# Mutating an antibody Fv against a bacterial pyrophosphokinase

The starting design is an antibody Fv set against a mostly helical patch of bacterial 2-amino-4-hydroxy-6-hydroxymethyldihydropteridine pyrophosphokinase. All structures and binding effects here come from computer models, and none has been measured.

Target: MNKLVISIGSNSKDREWQVENCIKWLKSKLSGVSHSEIYNSAASNGKDPDYLNVVMKAKCRENFDEINKKLKDYESVCGRTPLSKQTGEIPMDLDIIIWNGEIVRERDFNQEYFQTGWQQLEK

Starting design: VH: EVQLVESGGGLIQPGGSLRLSCSASEFIYGISARTWVRQAPGKGLEWVSIIRTSGRPNYADSVKGRFSISRDDSRNTLYLQMNSLRAEDTAVYYCARMELLTYVTDDDDEKEIWGQGTMVTVSS VL: QSALTQPPSASGSPGQSVTISCTGTRSDVVFFDLVSWYQQHPGKAPKLIISEGSKRPSGVPARFSGSKSGNRASLTVSGLQTEDEADYYCSSPDFSSKMEVFGTGTKVTVL

The predicted pose of the binder on its target:
């Protein structure tokens, strides 16, 4: 079993709906799931709407590329397009931050929007 | 044990307004989604509206712009303001409370509490 | 129109199994991994019996099971009992409308 830590975020008008469905979906696809509270964070550019964020620990049988592809496919189901970054409205942002104990997205790992949730899980 | 009771249904002419209430028998704690679902006589179920802890609502396209969901936590009450009513809005209206996922790992306790419904009839 | 289509009826004898389908026109809009199933007896509010595709809430008998394949979700009631006679609805988030949608409903008759 592979271990992963996922950062979940949304700043769309329906962001609660998006985050709640995403958590339910991840629980249906992953095992050993635990996650942080849903919390707010400011967008990094100070102009875009605030995010709702969750950090999730889980396990999966897939390798990194397989599970990462599933996460990116789910982002597309949520309505994310290449234009999302131009409009500043991200319906779903799903990233693997830690994979089998190794940090694979160091910049994201160091950000407050990740650390707030990670600290709730890291006991 | 929490019970939900809907009220405010009745007969109204097209174009009229009604306000439905959904009262809880006990204080409803924090993290939940509160919803309205309707069922026309002899027909299936339809999600009408949802409001979450943040206060941000969602609506079915069929009611968007005419219906407004709100809550008053001090009175343990959920409301549905229905304006510009049409014959197609005739239905039993249920309120329901859905427990949202928490930051803790317990995923086998999805609890939904439903009221008994209140009838809205829109007819000339 | 966001439709989850169900057969209007299904039937079985006590002890048999009944399977109800829930089919959408677009799997990328209606998300079948998150299908819920509701049971509704006449004159009563709906009751959640399956969530997240296959999860049974506490108190729901094990004879109720949910599954999913492609753009189809299924509810199976095994060991059919007379109290299982009811209407059954699937429900799923619809990412186009940003709202949940119900299926058309299936009346299950126990013969």
């Amino acid at each position: 079993m592979n271990k992963l830590v996922i950062s979940i975020g949304s700043n769309s008008k329906d962001r609660e709906w998006q985050v709640e469905n995403c958590i339910k979906w991840l629980k249906s696809k992953l095992s050993g799931v635990s996650h942080s509270e849903i919390y707010n964070s400011a967008a990094s550019n100070g102009k875009d709407p605030d995010y709702l964020n969750v950090v999730m620990k889980a396990k999966c049988r897939e390798n990194f590329d397989e599970i990462n592809k599933k996460l990116k496919d789910y982002e597309s189901v949520c309505g994310r397009t290449p234009l999302s970054k131009q409009t500043g409205e991200i319906p779903m942002d799903l990233d693997i931050i830690i994979w089998n104990g190794e940090i694979v997205r160091e910049r994201d790992f160091n950000q407050e929007y990740f650390q707030t949730g990670w600290q709730q899980l890291e006991k | 044990e929490v019970q939900l009771v809907e009220s405010g249904g009745g007969l109204i002419q097209p174009g009229g307004s009604l306000r439905l209430s959904c009262s809880a028998s006990e204080f409803i704690y924090g993290i939940s989604a509160r919803t309205w679902v309707r069922q026309a006589p002899g027909k299936g179920l339809e999600w009408v509206s949802i409001i979450r802890t943040s206060g941000r609502p969602n609506y079915a396209d069929s009611v968007k712009g005419r219906f407004s969901i709100s809550r008053d936590d001090s009175r343990n009450t959920l409301y549905l303001q229905m304006n510009s009513l049409r014959a197609e809005d005739t239905a039993v209206y249920y309120c329901a409370r859905m427990e949202l996922l928490t930051y803790v790992t317990d995923d086998d306790d999805e609890k939904e509490i439903w009221g008994q419904g209140t009838m809205v009839t829109v007819s000339s | 129109q966001s439709a989850l289509t169900q057969p209007p009826s299904a039937s079985g004898s006590p002890g048999q199994s009944v399977t109800i389908s829930c089919t959408g026109t677009r799997s990328d809009v209606v998300f079948f991994d998150l299908v819920s199933w509701y049971q509704q007896h006449p004159g009563k509010a709906p009751k959640l019996i399956i969530s997240e595709g296959s999860k049974r809430p506490s108190g729901v008998p094990a004879r109720f099971s949910g599954s999913k394949s492609g753009n189809r979700a299924s509810l199976t009631v095994s060991g059919l009992q007379t109290e299982d006679e009811a209407d059954y609805y699937c429900s799923s988030p619809d990412f186009s409308s940003k709202m949940e949608v119900f299926g058309t409903g299936t009346k299950v008759t126990v013969l």

HC and LC mark the antibody's heavy and light chains, and residues without a prefix belong to the target. Numbering runs sequentially along each chain.

In CDR-H2, HC R52 forms a salt bridge with E20 and HC S54 hydrogen-bonds to E16. CDR-H3 rests against E20, I23 and E37. CDR-L1 covers N21, K24, W25 and K29, while CDR-L3 gathers around W17 and reaches the loop residue D14. Each design modifies the incumbent, the best one so far.

## LC D94→K, LC K98→D and LC M99→A

In CDR-L3, LC D94 and LC M99 graze W17, and LC K98 forms a salt bridge with D14. Predicted affinity falls sharply, with no reliable placement on the target. Setting an aspartate opposite D14 plausibly turns attraction into repulsion, though the other mutations may contribute.

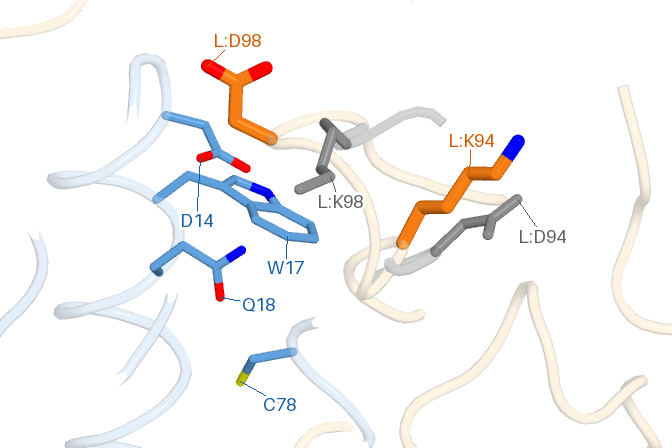
LC K98→D and LC D94→K near D14 and W17, with old side chains gray, new ones orange and target residues blue. Dashes in these pictures mark polar contacts in a single prediction; only those that persist from model to model count as bonds in the text.

## HC L100→N, LC F31→L and LC D33→Y

HC L100 lies against E20 and LC F31 against V77, while LC D33 hydrogen-bonds to W25 and pairs with K29. The predicted effect is strongly negative, and the model cannot settle on a complex. Tyrosine lacks the charge to pair with K29, which is one possible cause among the three changes.

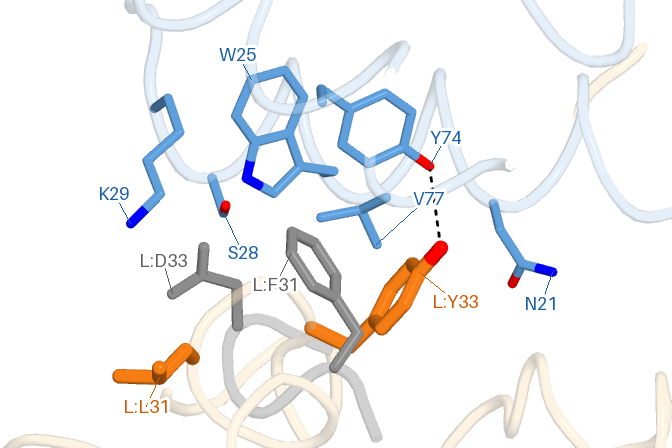
LC D33→Y and LC F31→L beside W25, K29 and V77.

## HC D107→N

This CDR-H3 aspartate only brushes K27. The design scores level with the incumbent, which stays. The asparagine makes no lasting contact, suggesting that this peripheral charge contributes little.

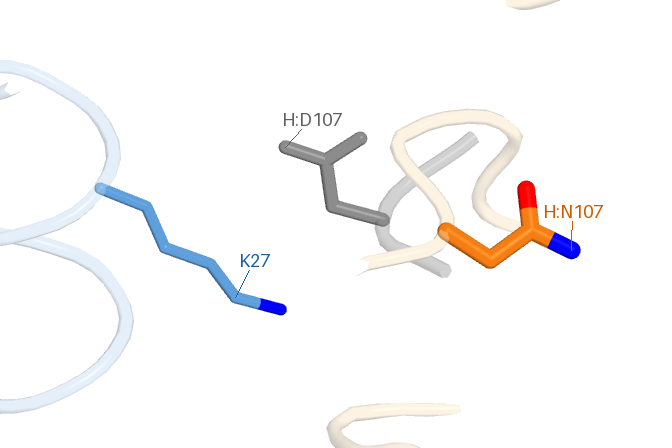
HC D107→N near K27.

## HC T53→Y, LC F31→M and LC L34→I

HC T53 has no consistent partner, LC F31 touches V77, and LC L34 sits against N21, K24 and W25. Predicted affinity rises, and this design becomes the incumbent. The tyrosine reaches E16, the isoleucine keeps all of leucine's partners, and the methionine lets go of V77. Added surface at E16 may help, but the mutations cannot be credited separately.

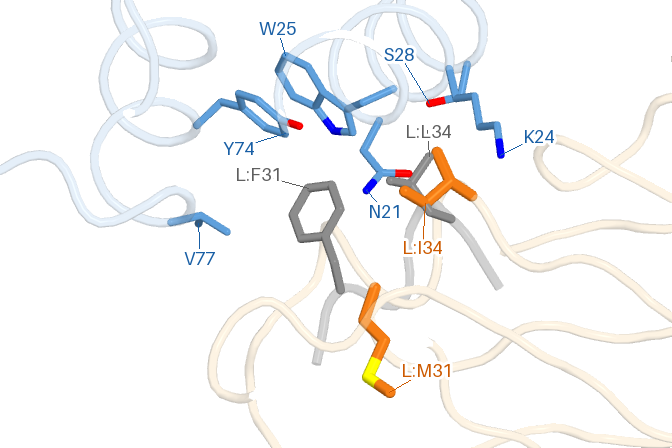
LC L34→I and LC F31→M around N21, K24, W25 and V77.

## HC L101→V and LC V30→K

In the incumbent, HC L101 just reaches H35, and LC V30 has no regular contact. The result scores below the incumbent. The valine skims I23, K27, H35 and I38, and the lysine finds no partner. These faint contacts do not explain the decline.

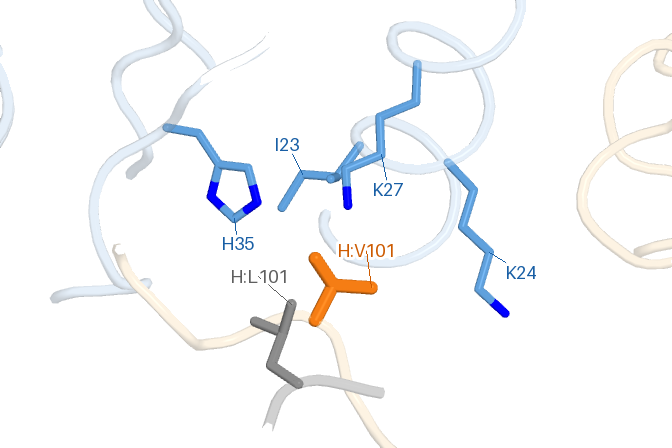
HC L101→V among I23, K24, K27 and H35.

## LC D33→G and LC P93→G

LC D33 holds W25 and K29, and LC P93 lies against W17 and N21. Here the predicted effect is severely negative, leaving no dependable pose. Glycine removes both side chains and allows more backbone motion, so the two loops probably lose both contacts and shape.

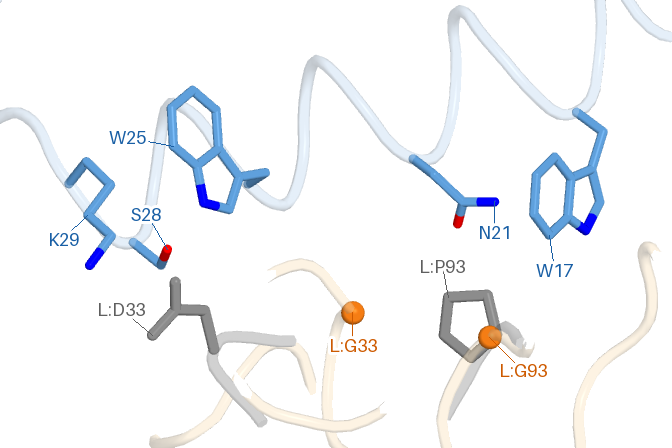
LC D33→G and LC P93→G facing W17, N21, W25 and K29.

## HC V104→G and LC F95→P

HC V104 presses on H35, while LC F95 spans W17, Y74, V77 and C78. This design scores far above the incumbent and replaces it. The glycine only grazes S34 and H35, and the proline retains W17 alone. Elsewhere, HC Y53 gains packing against I38, and HC S54 and HC R56 against E16. Trimming two side chains may let the Fv seat better, with proline perhaps also stiffening CDR-L3.

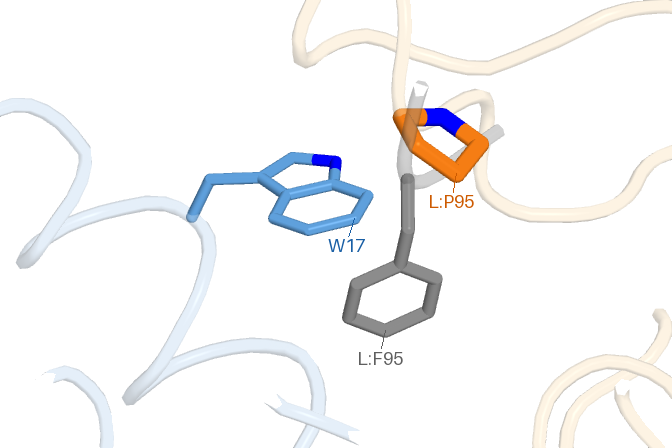
LC F95→P next to W17.

## HC G104→Q and LC D33→N

HC G104 lightly touches S34 and H35, and LC D33 still engages W25 and K29. Predicted affinity falls. Glutamine gains packing and hydrogen bonds at H35, but asparagine keeps none of the aspartate's contacts, and nearby LC V30 loses the packing it has acquired on W25 and Y74. The new bonds may be too little to offset those losses.

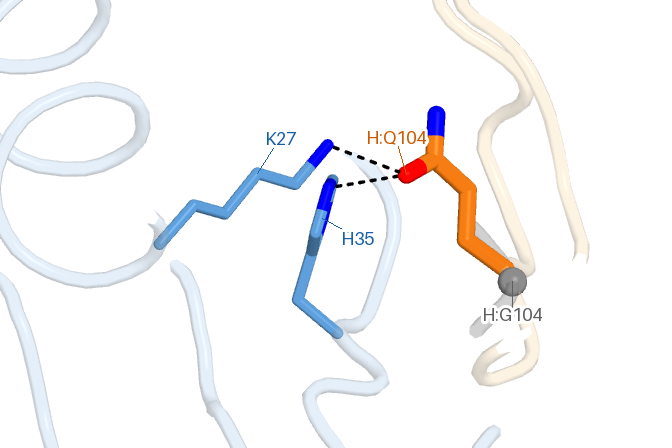
HC G104→Q near K27 and H35.

## HC G104→Q, LC D33→E and LC K98→Y

The same two positions, facing S34 and H35 and facing W25 and K29, change along with LC K98, which touches W17 and pairs with D14. The predicted effect is negative. Glutamate preserves the hydrogen bond and salt bridge, but tyrosine keeps only packing on D14 and W17. The glutamine now merely brushes Q120, and LC V30 loses W25. The missing D14 salt bridge could matter, as could the glutamine shared with the previous design.

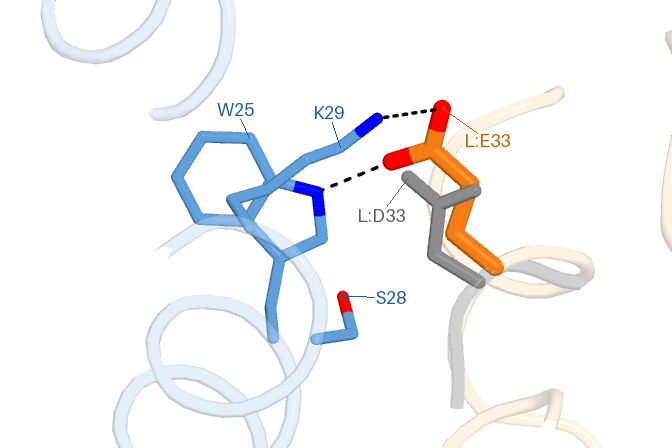
LC D33→E beside W25, S28 and K29.

## HC S54→D

HC S54 rests against E16 and hydrogen-bonds to it. With this single mutation, predicted affinity falls steeply. Aspartate still touches E16, but replaces the hydrogen bond with a close pair of negative charges. That repulsion is the likely cause, and a new bond from HC Y103 to the Q120 backbone does not compensate.

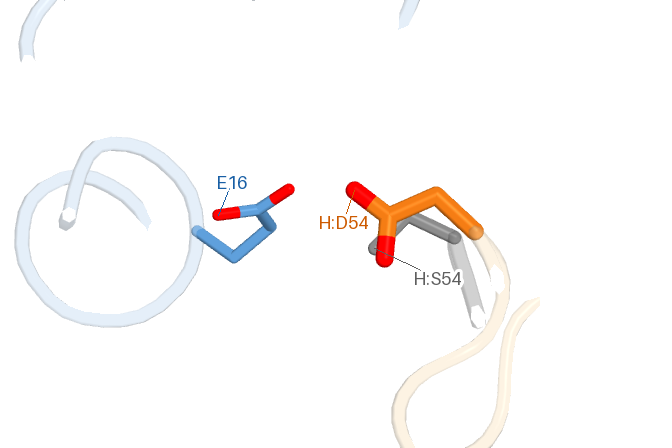
HC S54→D opposite E16.

## LC I34→M and LC P93→Y

LC I34 contacts N21, K24 and W25, and LC P93 contacts W17 and N21. The design scores far below the incumbent, and no convincing complex emerges. Both positions face the same helix, where a longer methionine or a bulky tyrosine may not fit.

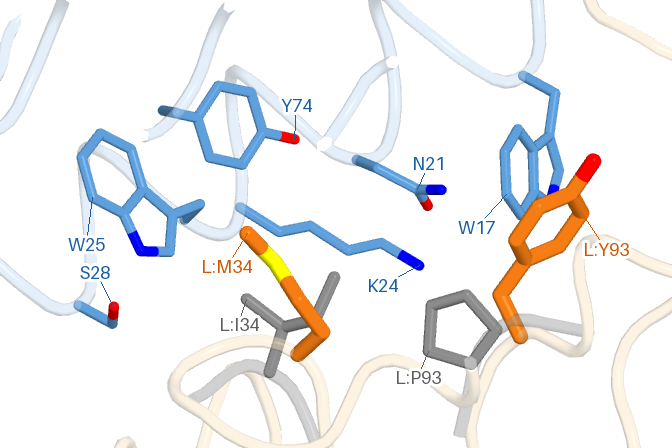
LC I34→M and LC P93→Y along W17, N21, K24 and W25.

## LC D28→K, LC P95→F and LC K98→Y

LC D28 skims V77, LC P95 touches W17, and LC K98 touches W17 while pairing with D14. Together the mutations have a negative predicted effect. The new lysine has no steady partner, and phenylalanine recovers Y74, V77 and C78. Tyrosine adds a backbone hydrogen bond to W17 but gives up the D14 salt bridge, and HC R56 switches from E16 to D14. Broader packing apparently need not mean a better fit, though no single cause is isolated.

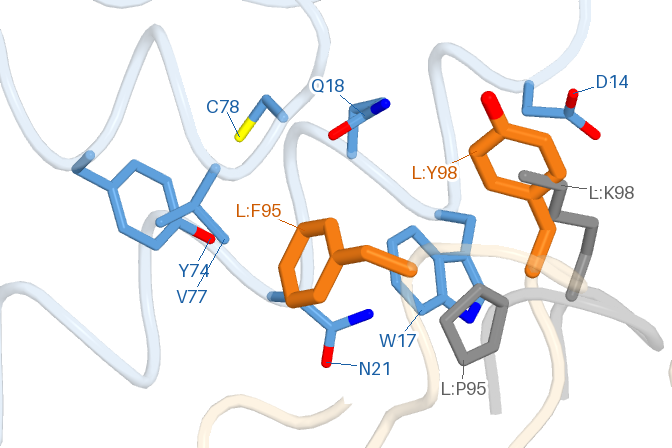
LC P95→F and LC K98→Y around D14, W17, Y74, V77 and C78.

## HC R52→L, LC P93→D and LC M99→W

HC R52 lies across E16 and W17 and pairs with E20. LC P93 meets W17 and N21, and LC M99 makes a backbone hydrogen bond to W17. Predicted affinity falls a long way, and the binding pose becomes uncertain. Leucine cannot form the salt bridge, and all three mutations may disturb the pocket around W17.

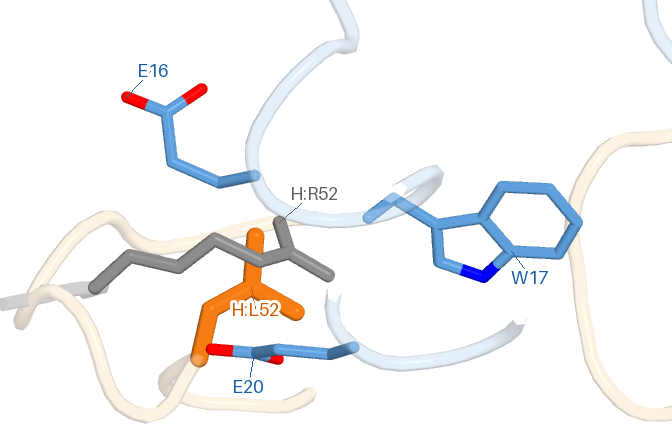
HC R52→L beside E16, W17 and E20.

## HC Y53→H, LC P93→R and LC P95→V

HC Y53 covers E16 and I38. Both prolines touch W17, and LC P93 also touches N21. This combination scores below the incumbent. Arginine gains a salt bridge with E20 and a hydrogen bond to N21, and valine keeps W17. However, histidine scarcely reaches I38, LC I34 loses N21, and LC D33 loses its packing on K29. Poorer packing or a looser CDR-L3 may outweigh the polar gains.

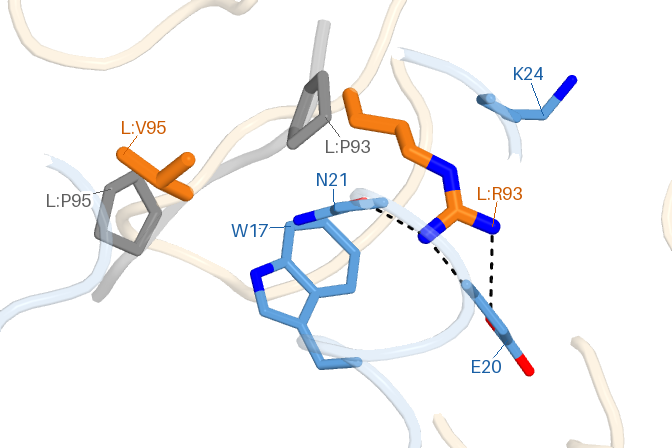
LC P93→R and LC P95→V near W17, E20, N21 and K24.

## HC I31→W

This CDR-H1 isoleucine makes only glancing contact with I38. The predicted effect is positive, giving a new incumbent. Tryptophan spreads over E16, I38 and the strand residue L52, and hydrogen-bonds to E20. Its large ring probably fills unused space while offering its NH to the glutamate.

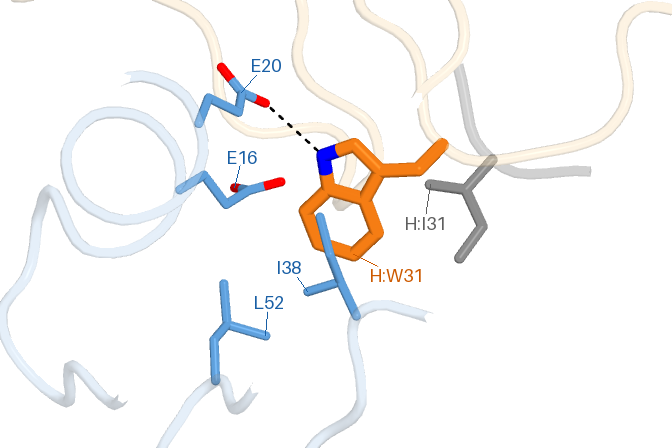
HC I31→W among E16, E20, I38 and L52.

## HC Y103→A

HC Y103 lies along S36, E37 and Q120. Predicted affinity is essentially unchanged, and the incumbent stays. Alanine still meets S36 and E37, so the ring and its reach to Q120 seem dispensable.

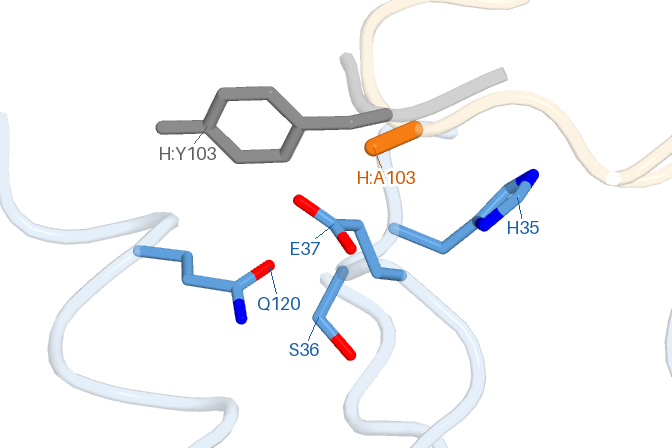
HC Y103→A near S36, E37 and Q120.

## The resulting design

The best design is the one produced by HC I31→W. It also carries HC T53→Y, HC V104→G, LC F31→M, LC L34→I and LC F95→P. It scores far above the start, and its interface is modelled with confidence.

Final design: VH: EVQLVESGGGLIQPGGSLRLSCSASEFIYGWSARTWVRQAPGKGLEWVSIIRYSGRPNYADSVKGRFSISRDDSRNTLYLQMNSLRAEDTAVYYCARMELLTYGTDDDDEKEIWGQGTMVTVSS VL: QSALTQPPSASGSPGQSVTISCTGTRSDVVMFDIVSWYQQHPGKAPKLIISEGSKRPSGVPARFSGSKSGNRASLTVSGLQTEDEADYYCSSPDPSSKMEVFGTGTKVTVL

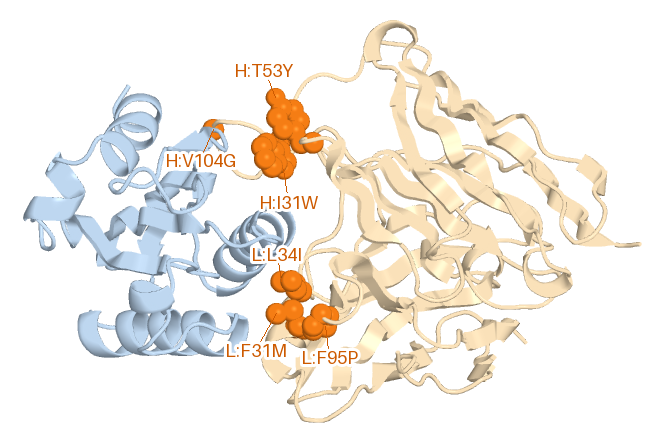
The whole final complex, with the target pale blue, the binder pale orange and side chains that differ from the start as orange spheres.

## What the target wants from a binder

The predictions favor close coverage of the helix running from E16 to K29. On its acidic side, they favor a large aromatic with a hydrogen-bond donor at HC 31 and a neutral donor such as serine at HC 54, the two preferences supported by single mutations. Salt bridges surround the patch, with HC R52 facing E20, HC R56 facing E16, LC K98 facing D14 and LC D33 facing K29.

Evidence from combined mutations favors compact prolines at LC 93 and LC 95 against W17, and a branched aliphatic at LC 34 against N21, K24 and W25. It also favors glycine at HC 104, where the final CDR-H3 makes backbone hydrogen bonds with H35 and V33. The HC Y103 ring and the HC D107 charge appear optional.

The clearest thing to avoid is an acid at HC 54, beside E16. Every design that replaces LC D33, LC P93 or LC K98 also has lower predicted affinity, although always alongside other mutations. Extra contacts seem worthwhile only when the existing packing and charge pairs survive.